A phenylalanine on a β-strand lies at the heart of this site, with two glutamates on a nearby stretch of chain and proline-containing loops on either side. The target is a bacterial transcriptional regulator of the PadR family, and the binder is a nanobody.

Target sequence: MSRRSTEEAVARAAPLDSAREAAGVPGSGGPGTADPVAGELRRAGIVPLLVLHLLVSGPSYGNALIEGVSISSGGLIDVNPNTMYPLLRSLEEQGMVTGEWEHPERRSRRFYAITPEGEKERERLAAIVGPRLGEVAGALERLRRELA

Starting nanobody: EVQLLESGGGEVQPGGSLRLSCAASGFTFSDAIMSWYRQAPGKQREWVSTIFRSGIAVYAESVKGRFTISRDNAKNTLYLQMSSLRAEDTAVYYCAKIYTKDDPDSISPFPTYYWGQGTLVTVKP

This is the structural model for those sequences.
Amino acid sequence: MSRRSTEEAVARAAPLDSAREAAGVPGSGGPGTADPVAGELRRAGIVPLLVLHLLVSGPSYGNALIEGVSISSGGLIDVNPNTMYPLLRSLEEQGMVTGEWEHPERRSRRFYAITPEGEKERERLAAIVGPRLGEVAGALERLRRELA
Amino acid sequence: EVQLLESGGGEVQPGGSLRLSCAASGFTFSDAIMSWYRQAPGKQREWVSTIFRSGIAVYAESVKGRFTISRDNAKNTLYLQMSSLRAEDTAVYYCAKIYTKDDPDSISPFPTYYWGQGTLVTVKP
């Protein structure tokens, strides 16, 4: 299995319909080909939302945020470094977080803190992602009832 | 050895002010990212504010506009100026220095801190 180094390929979002097809649920024809449950939520912005959410509790760094996203999502959302670090750079460039190296003169971790703009973005993303979470939860509950 | 010694806590009326200090030694203070945390009775420790090496300061939503973090690198001292104090600000306040272990591949998923002993702030009814 040589594709373990392709964690970013797993992290790429896919439509929910495609994941349901991969699980054997009828409904072909959606765009994309990856994990449809995680893919729909990623397309809606759950990863940046979870990152900003974690930073509300204090400054953190890339590897801690990777683990925090996995824990906060109950393992539903996993993000590898090849996705997390470009995301953090993008958030910093947009002013949503501010970062600083732990040590100025040697290799170290970059610590990020949420900014006021990042808190506004977190609220915006929560308003988008929240309804999508409700839709996914409802679809999963309907499926459970049908297969009982 | 990293040492952090908080002072300035006490009892205050609602709406009052206090200034906390944290004397630091055992590291190059001007290079450090420094934070304040607090722990109210029966609650988990929570982040209050962080000041970066650059002087950029960030705050928890619950204290924005009321608390100001600052540092004096010449005196190796971190400060927290608290104003408009409320009953919910009652807590032990801790000075904290962020660090990571020297092994870049063997790292906790969460930041590790050196902690001070804490200083109690009580806002009376």

Every structure and every effect on binding described here is computed, not measured. Residues are numbered sequentially along each chain, without an antibody numbering scheme.

In the starting model, target Phe111 is surrounded by binder Ile33 from CDR1 and Ile98, Thr100 and Pro111 from CDR3. Binder Phe52, Arg53 and Ser54, in CDR2, gather around target Glu100, while framework Trp47 rests on target Ser57, Gly58 and Pro59. This design is our first running best, and each mutant is built on the running best of the moment.

## Mutant 1: positions 53, 100 and 107

As a result of Arg53 to Val, Thr100 to Tyr and Ile107 to Tyr, predicted affinity is lost. Val53 keeps the backbone hydrogen bond to target Glu100, but lacks the arginine's packing on Glu100 and Pro104 and its bond to the Trp101 backbone. In CDR3, Tyr100 leaves target Phe111 and lies against Tyr61 and Arg109, while Tyr107 reaches target Asn63 and Glu67. The new contacts apparently do not repay the lost ones, though we cannot apportion the blame.

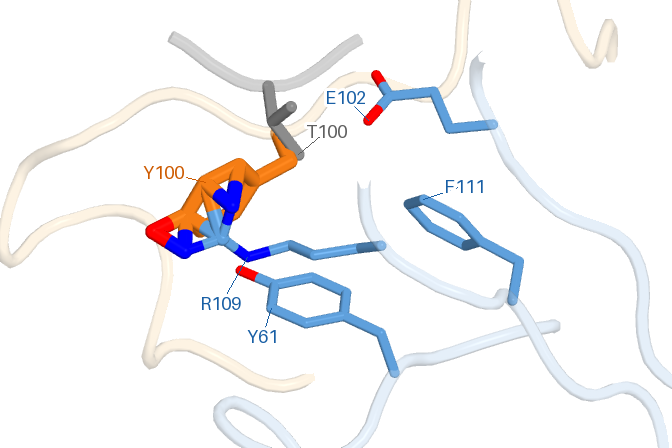
Binder Thr100 to Tyr, with the old side chain in gray, the new one in orange, and target Tyr61, Glu102, Arg109 and Phe111 in blue. Here and below, any dashes link polar atoms that lie close in one sampled model; the discussion ignores those that don't recur across predictions.

## Mutant 2: position 98

The Ile98 to Trp mutant is expected to bind less avidly than the running best. The indole still meets target Phe111 and adds Pro59, and binder Tyr99 gains a backbone hydrogen bond to target Arg109. However, packing on target Gly99, Arg109 and Glu67 is lost elsewhere, suggesting that so large a ring displaces its neighbours.

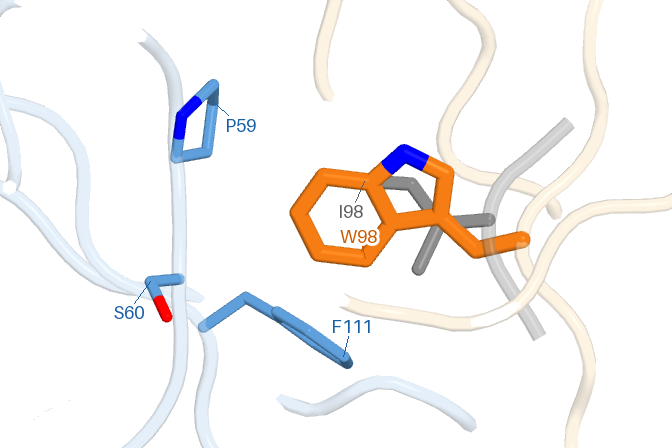
Binder Ile98 to Trp, beside target Pro59, Ser60 and Phe111.

## Mutant 3: position 33

Ile33 to Lys seems to diminish modelled affinity sharply. Isoleucine offers a hydrocarbon surface to target Phe111, whereas the lysine mutant cannot be placed reliably on the target. A plausible reason is the cost of burying a charge in a nonpolar contact.

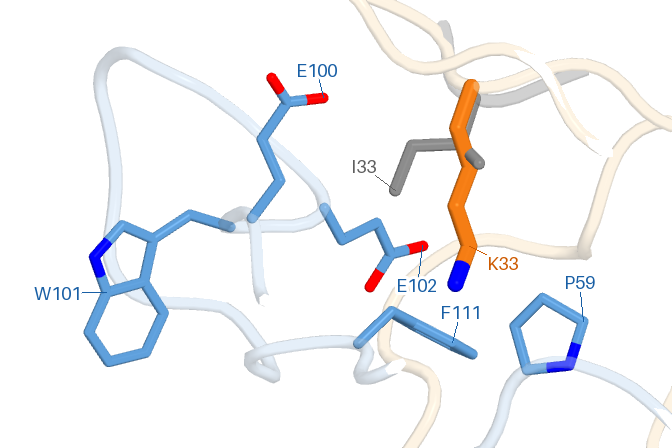
Binder Ile33 to Lys, laid onto the earlier design's pose near target Glu100, Glu102 and Phe111.

## Mutant 4: positions 52, 53 and 104

With Phe52 to Leu, Arg53 to Lys and binder Pro104 to Leu, much of the predicted affinity is lost. Phe52 ordinarily covers target Gly99, Glu100 and Ala113, and Arg53 bonds to the same strand; the CDR3 proline has no lasting contact. No trustworthy complex emerges, so we can only suspect that the flat ring or the guanidinium group is missed.

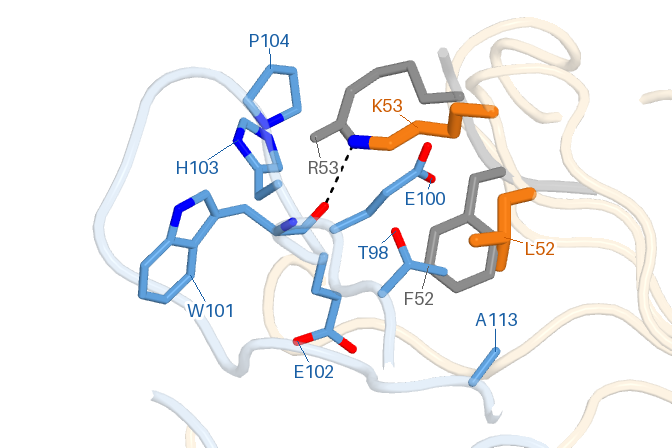
Binder Arg53 to Lys and Phe52 to Leu, with target Glu100, Trp101, Pro104 and Ala113.

## Mutant 5: positions 98, 99 and 110

The mutant combining Ile98 to Leu, Tyr99 to Gly and Phe110 to Ile is predicted to bind more avidly than the running best. Leu98 keeps the contact with target Phe111. Binder Gly99 makes a backbone hydrogen bond to target Arg109, where the tyrosine had no stable partner. Ile110 gives up a faint touch on target Ala64, and binder Thr100 loses its hydrogen bond to target Glu102.

Shedding two largely idle rings may let CDR3 settle better, but no mutation is tested alone. All three carry forward into the new running best.

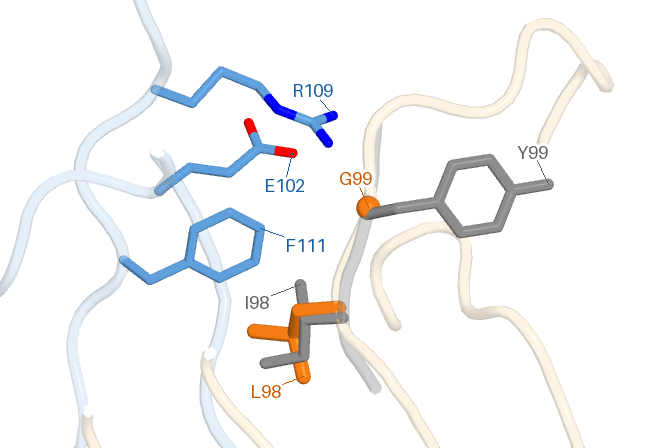
Binder Ile98 to Leu and Tyr99 to Gly, with target Glu102, Arg109 and Phe111.

## Mutant 6: position 52

Phe52 to Lys appears to diminish computed affinity greatly. The ring lies across target Gly99, Glu100 and Ala113, and with lysine there the model finds no convincing arrangement. Glycine and alanine leave a shallow surface that probably suits a broad aromatic face better than a flexible, charged chain.

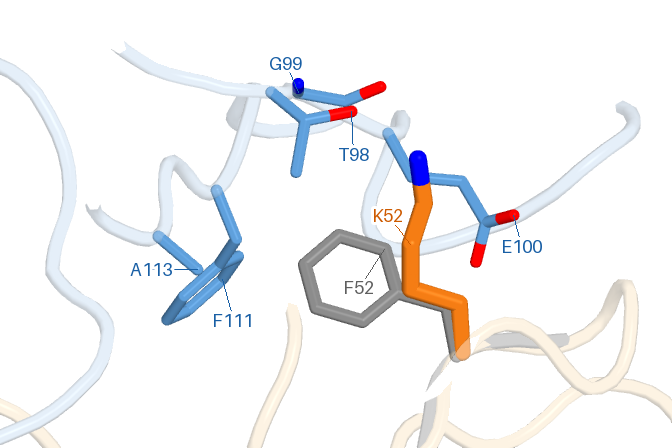
Binder Phe52 to Lys, overlaid on the earlier pose beside target Gly99, Glu100, Phe111 and Ala113.

## Mutant 7: positions 54, 106 and 113

As a result of Ser54 to Met, Ser106 to Phe and Tyr113 to Arg, a great deal of predicted affinity is lost. Ser54 hydrogen-bonds to target Glu100 through both backbone and hydroxyl. In CDR3, Ser106 has no regular partner and Tyr113 only grazes target Pro59. Losing the hydroxyl is one candidate explanation, but the mutant's placement is too uncertain to confirm it.

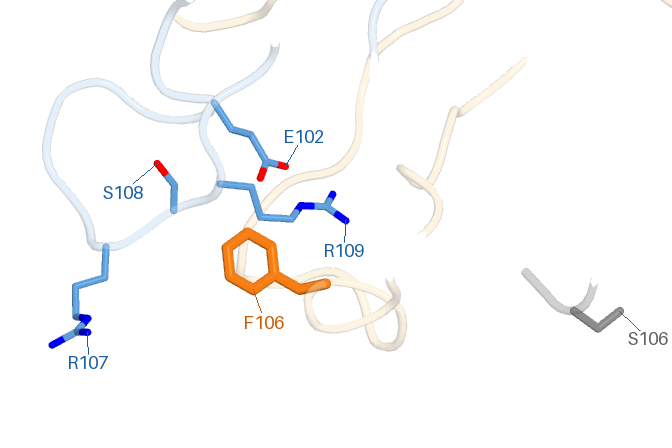
Binder Ser106 to Phe, set onto the earlier pose near target Glu102, Arg107, Ser108 and Arg109.

## Mutant 8: positions 33, 53 and 109

The Ile33 to Thr, Arg53 to Asn and Pro109 to Val mutant is expected to bind far less avidly than the running best. Positions 33 and 109 make only light contacts before and after. The clearest change is at 53: arginine bonds to target Glu100 and the backbone of Trp101 and Glu102, while the shorter asparagine scarcely reaches the strand. The nanobody also shifts, bringing Leu98 onto target Pro59 and taking Asp31 off target Pro104.

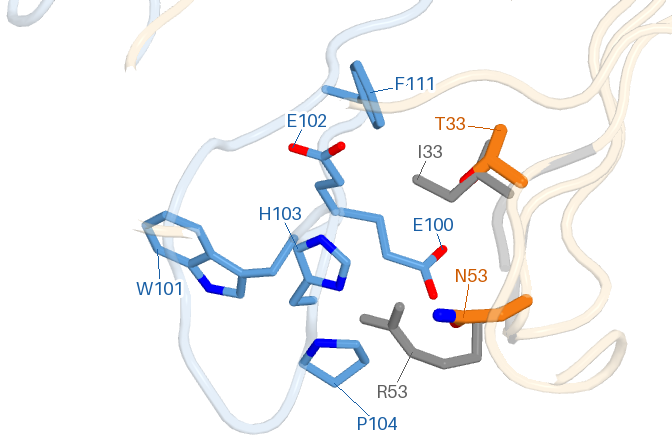
Binder Arg53 to Asn and Ile33 to Thr, with target Glu100 through Pro104 and Phe111.

## Mutant 9: positions 52, 106 and 113

Together, Phe52 to Ile, Ser106 to Phe and Tyr113 to Trp seem to diminish modelled affinity severely. Of the residues replaced, only Phe52 sits firmly on the target, and the new contacts cannot be read with confidence. Hydrophobicity alone may be insufficient at 52, although the two bulky CDR3 mutations could also contribute.

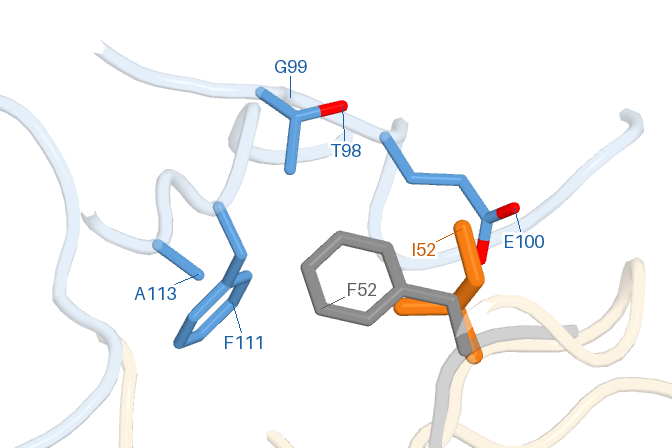
Binder Phe52 to Ile, superposed on the earlier pose with target Thr98, Gly99, Glu100 and Ala113.

## Mutant 10: positions 33, 98 and 111

Following Ile33 to Val, Leu98 to Phe and Pro111 to Val, predicted affinity falls steeply. All three positions border target Phe111, and binder Pro111 also rests on target Pro59 and Tyr61. The mutant has no well-defined binding mode, perhaps because several walls of one snug cluster are reshaped at once.

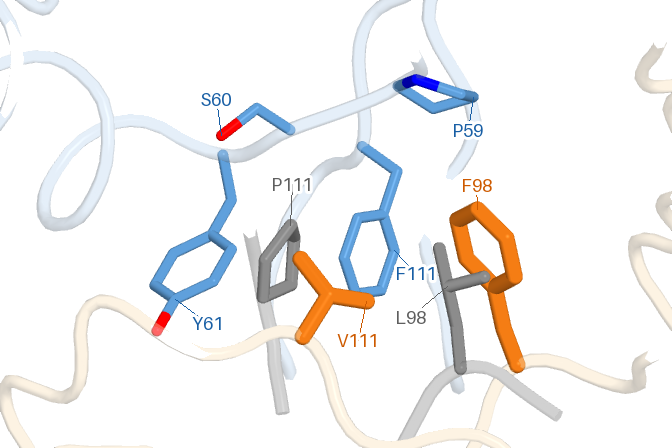
Binder Pro111 to Val and Leu98 to Phe, with target Pro59, Ser60, Tyr61 and Phe111.

## Mutant 11: positions 52, 58 and 106

The Phe52 to Leu, Val58 to Leu and Ser106 to Met mutant should, by prediction, bind far less avidly than the running best. Phe52 and Val58, both in CDR2, share target Ala113, so one side of that contact shrinks as the other grows. There is no dependable structure to inspect, but the result matches the other mutants lacking the ring at 52.

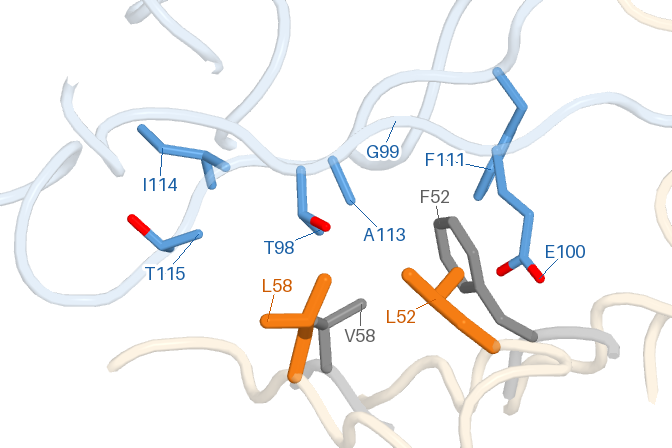
Binder Phe52 to Leu and Val58 to Leu, near target Gly99, Glu100 and Ala113.

## Mutant 12: position 33

Ile33 to Val seems to diminish computed affinity. Isoleucine brushes target Glu100, Trp101, Glu102 and Phe111; valine, one carbon smaller, brushes only Phe111. Binder Asp31 also comes off target Pro104, and binder Pro111 off target Phe111. A residue with light contacts may thus matter by supporting the packing around it.

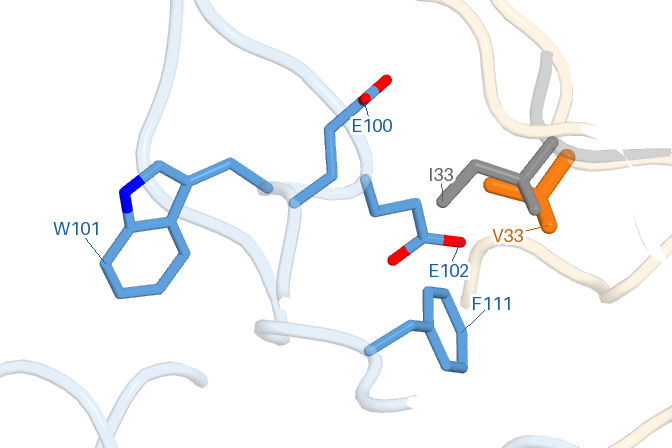
Binder Ile33 to Val, facing target Glu100, Trp101, Glu102 and Phe111.

## Mutant 13: positions 31, 54 and 111

As a result of Asp31 to Gly, Ser54 to Thr and Pro111 to Gly, much modelled affinity is lost. Thr54 preserves the hydrogen bonds to target Glu100 and adds packing, so suspicion falls on the glycines. Gly31, in CDR1, no longer meets target Pro104. Gly111 abandons target Pro59, Tyr61 and Phe111, and probably loosens a loop that proline held stiff.

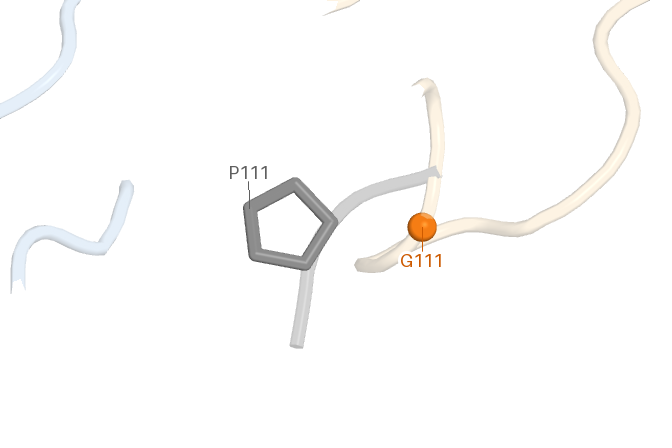
Binder Pro111 to Gly, with the old binder laid onto the new pose and no target residue close enough to draw.

## Mutant 14: positions 33, 53 and 98

The Ile33 to Trp, Arg53 to Met and Leu98 to Phe mutant is predicted to bind much less avidly than the running best. Its position on the target is unresolved, so we reason from the old contacts. Two larger rings may crowd target Phe111, and a methionine side chain cannot donate arginine's hydrogen bonds to the target backbone.

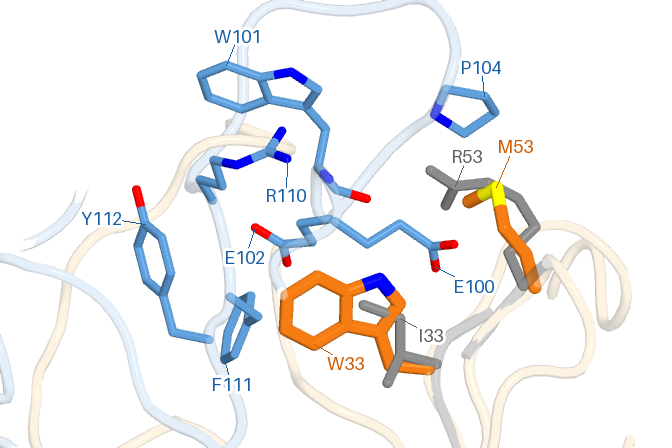
Binder Arg53 to Met and Ile33 to Trp, placed on the earlier pose by target Glu100, Trp101, Glu102 and Phe111.

## Mutant 15: position 101

Lys101 to Ser seems to enhance predicted affinity. This CDR3 lysine has no persistent contact, whereas serine makes a backbone hydrogen bond to target Glu102. Further along the loop, binder Pro104 now meets target Ser108, and the backbone of binder Ser106 bonds to target Asn63. Removing a long, positive side chain may ease the approach to the target loop bearing Arg106, Arg107 and Arg109. This mutant becomes the running best.

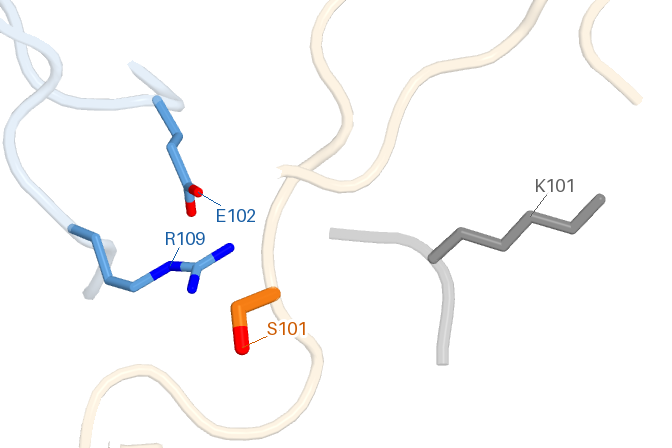
Binder Lys101 to Ser, with the old binder laid onto the new pose beside target Glu102 and Arg109.

## Mutant 16: positions 31, 99 and 100

With Asp31 to Ile, Gly99 to Lys and Thr100 to Val, computed affinity is gained. Ile31 keeps the contact with target Pro104 and adds His103. Val100 lies against target Glu102 and His103, where threonine in the running best meets His103 and Arg106. Lys99, like the glycine, only skims target Tyr61 and Glu102.

Binder Leu98 loses a contact with target Glu102, and Ser106 its bond to target Asn63, but more nonpolar surface around His103 plausibly outweighs both. The three mutations share the credit and join the running best.

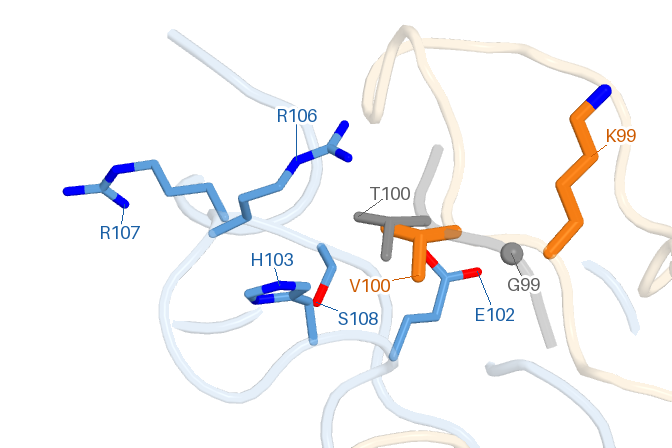
Binder Thr100 to Val and Gly99 to Lys, with target Glu102, His103 and Arg106.

## Mutant 17: position 101

The Ser101 to Arg mutant is expected to bind about as well as the running best. Serine now hydrogen-bonds to target Glu102 and Arg106. Arginine retains only the backbone bond to Glu102 and brings its charge near target Arg109, while binder Pro111 gains contact with target Ser60. The contacts do not fully explain the tie, which cautions against attributing the lysine result to length or charge alone. Ser101 stays.

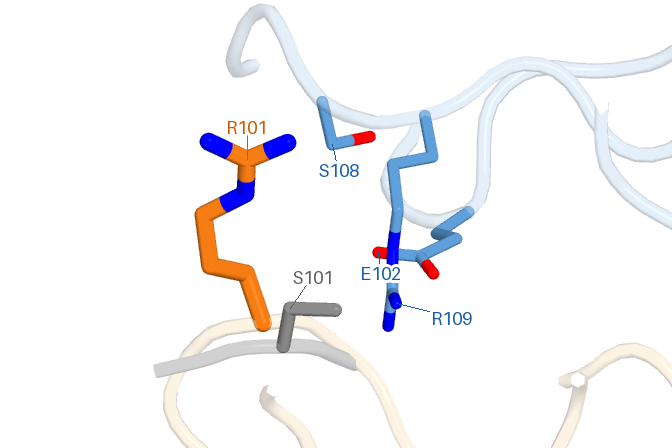
Binder Ser101 to Arg, near target Glu102, Ser108 and Arg109.

## The design and the site

The overall best is mutant 16, predicted to bind far better than the start, with a confidently modelled interface. It carries Asp31 to Ile, Ile98 to Leu, Tyr99 to Lys, Thr100 to Val, Lys101 to Ser and Phe110 to Ile.

Final nanobody: EVQLLESGGGEVQPGGSLRLSCAASGFTFSIAIMSWYRQAPGKQREWVSTIFRSGIAVYAESVKGRFTISRDNAKNTLYLQMSSLRAEDTAVYYCAKLKVSDDPDSISPIPTYYWGQGTLVTVKP

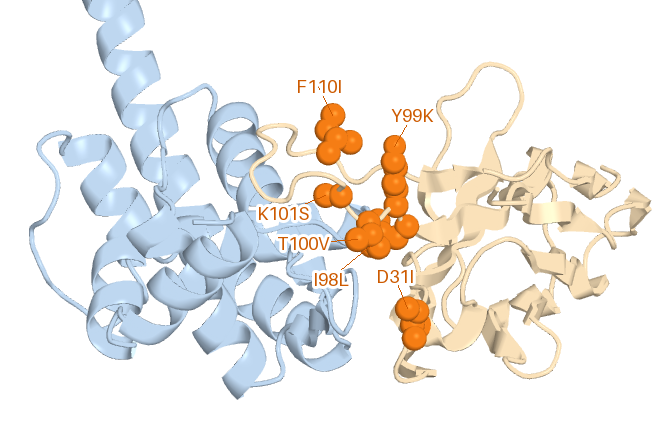
The whole final complex, with the target in pale blue, the binder in pale orange, and side chains that differ from the start as orange spheres.

What does this target want? The predictions favor a close-fitting aliphatic cluster around target Phe111, made of binder Ile33, Leu98 and Pro111. In CDR2 they favor an aromatic face at 52, arginine at 53 to pair with target Glu100 and bond to the adjoining backbone, and a small hydroxyl side chain at 54. Binder Trp47 and Thr50 cover target Pro59, though neither is varied here.

Along the target loop from Glu102 to Pro104, the predictions favor branched nonpolar residues at binder positions 31 and 100. At 101, serine does better than lysine, and arginine about matches serine. Only positions 33, 52, 98 and 101 are tested singly, so the other preferences are less certain.

The models argue against lysine at 33 or 52, against trimming Ile33 even to valine, and against a large ring at 98. Every mutant that gives up Phe52, Arg53 or Pro111 also fares worse. The favored course is to preserve that core and adjust the loop residues around it.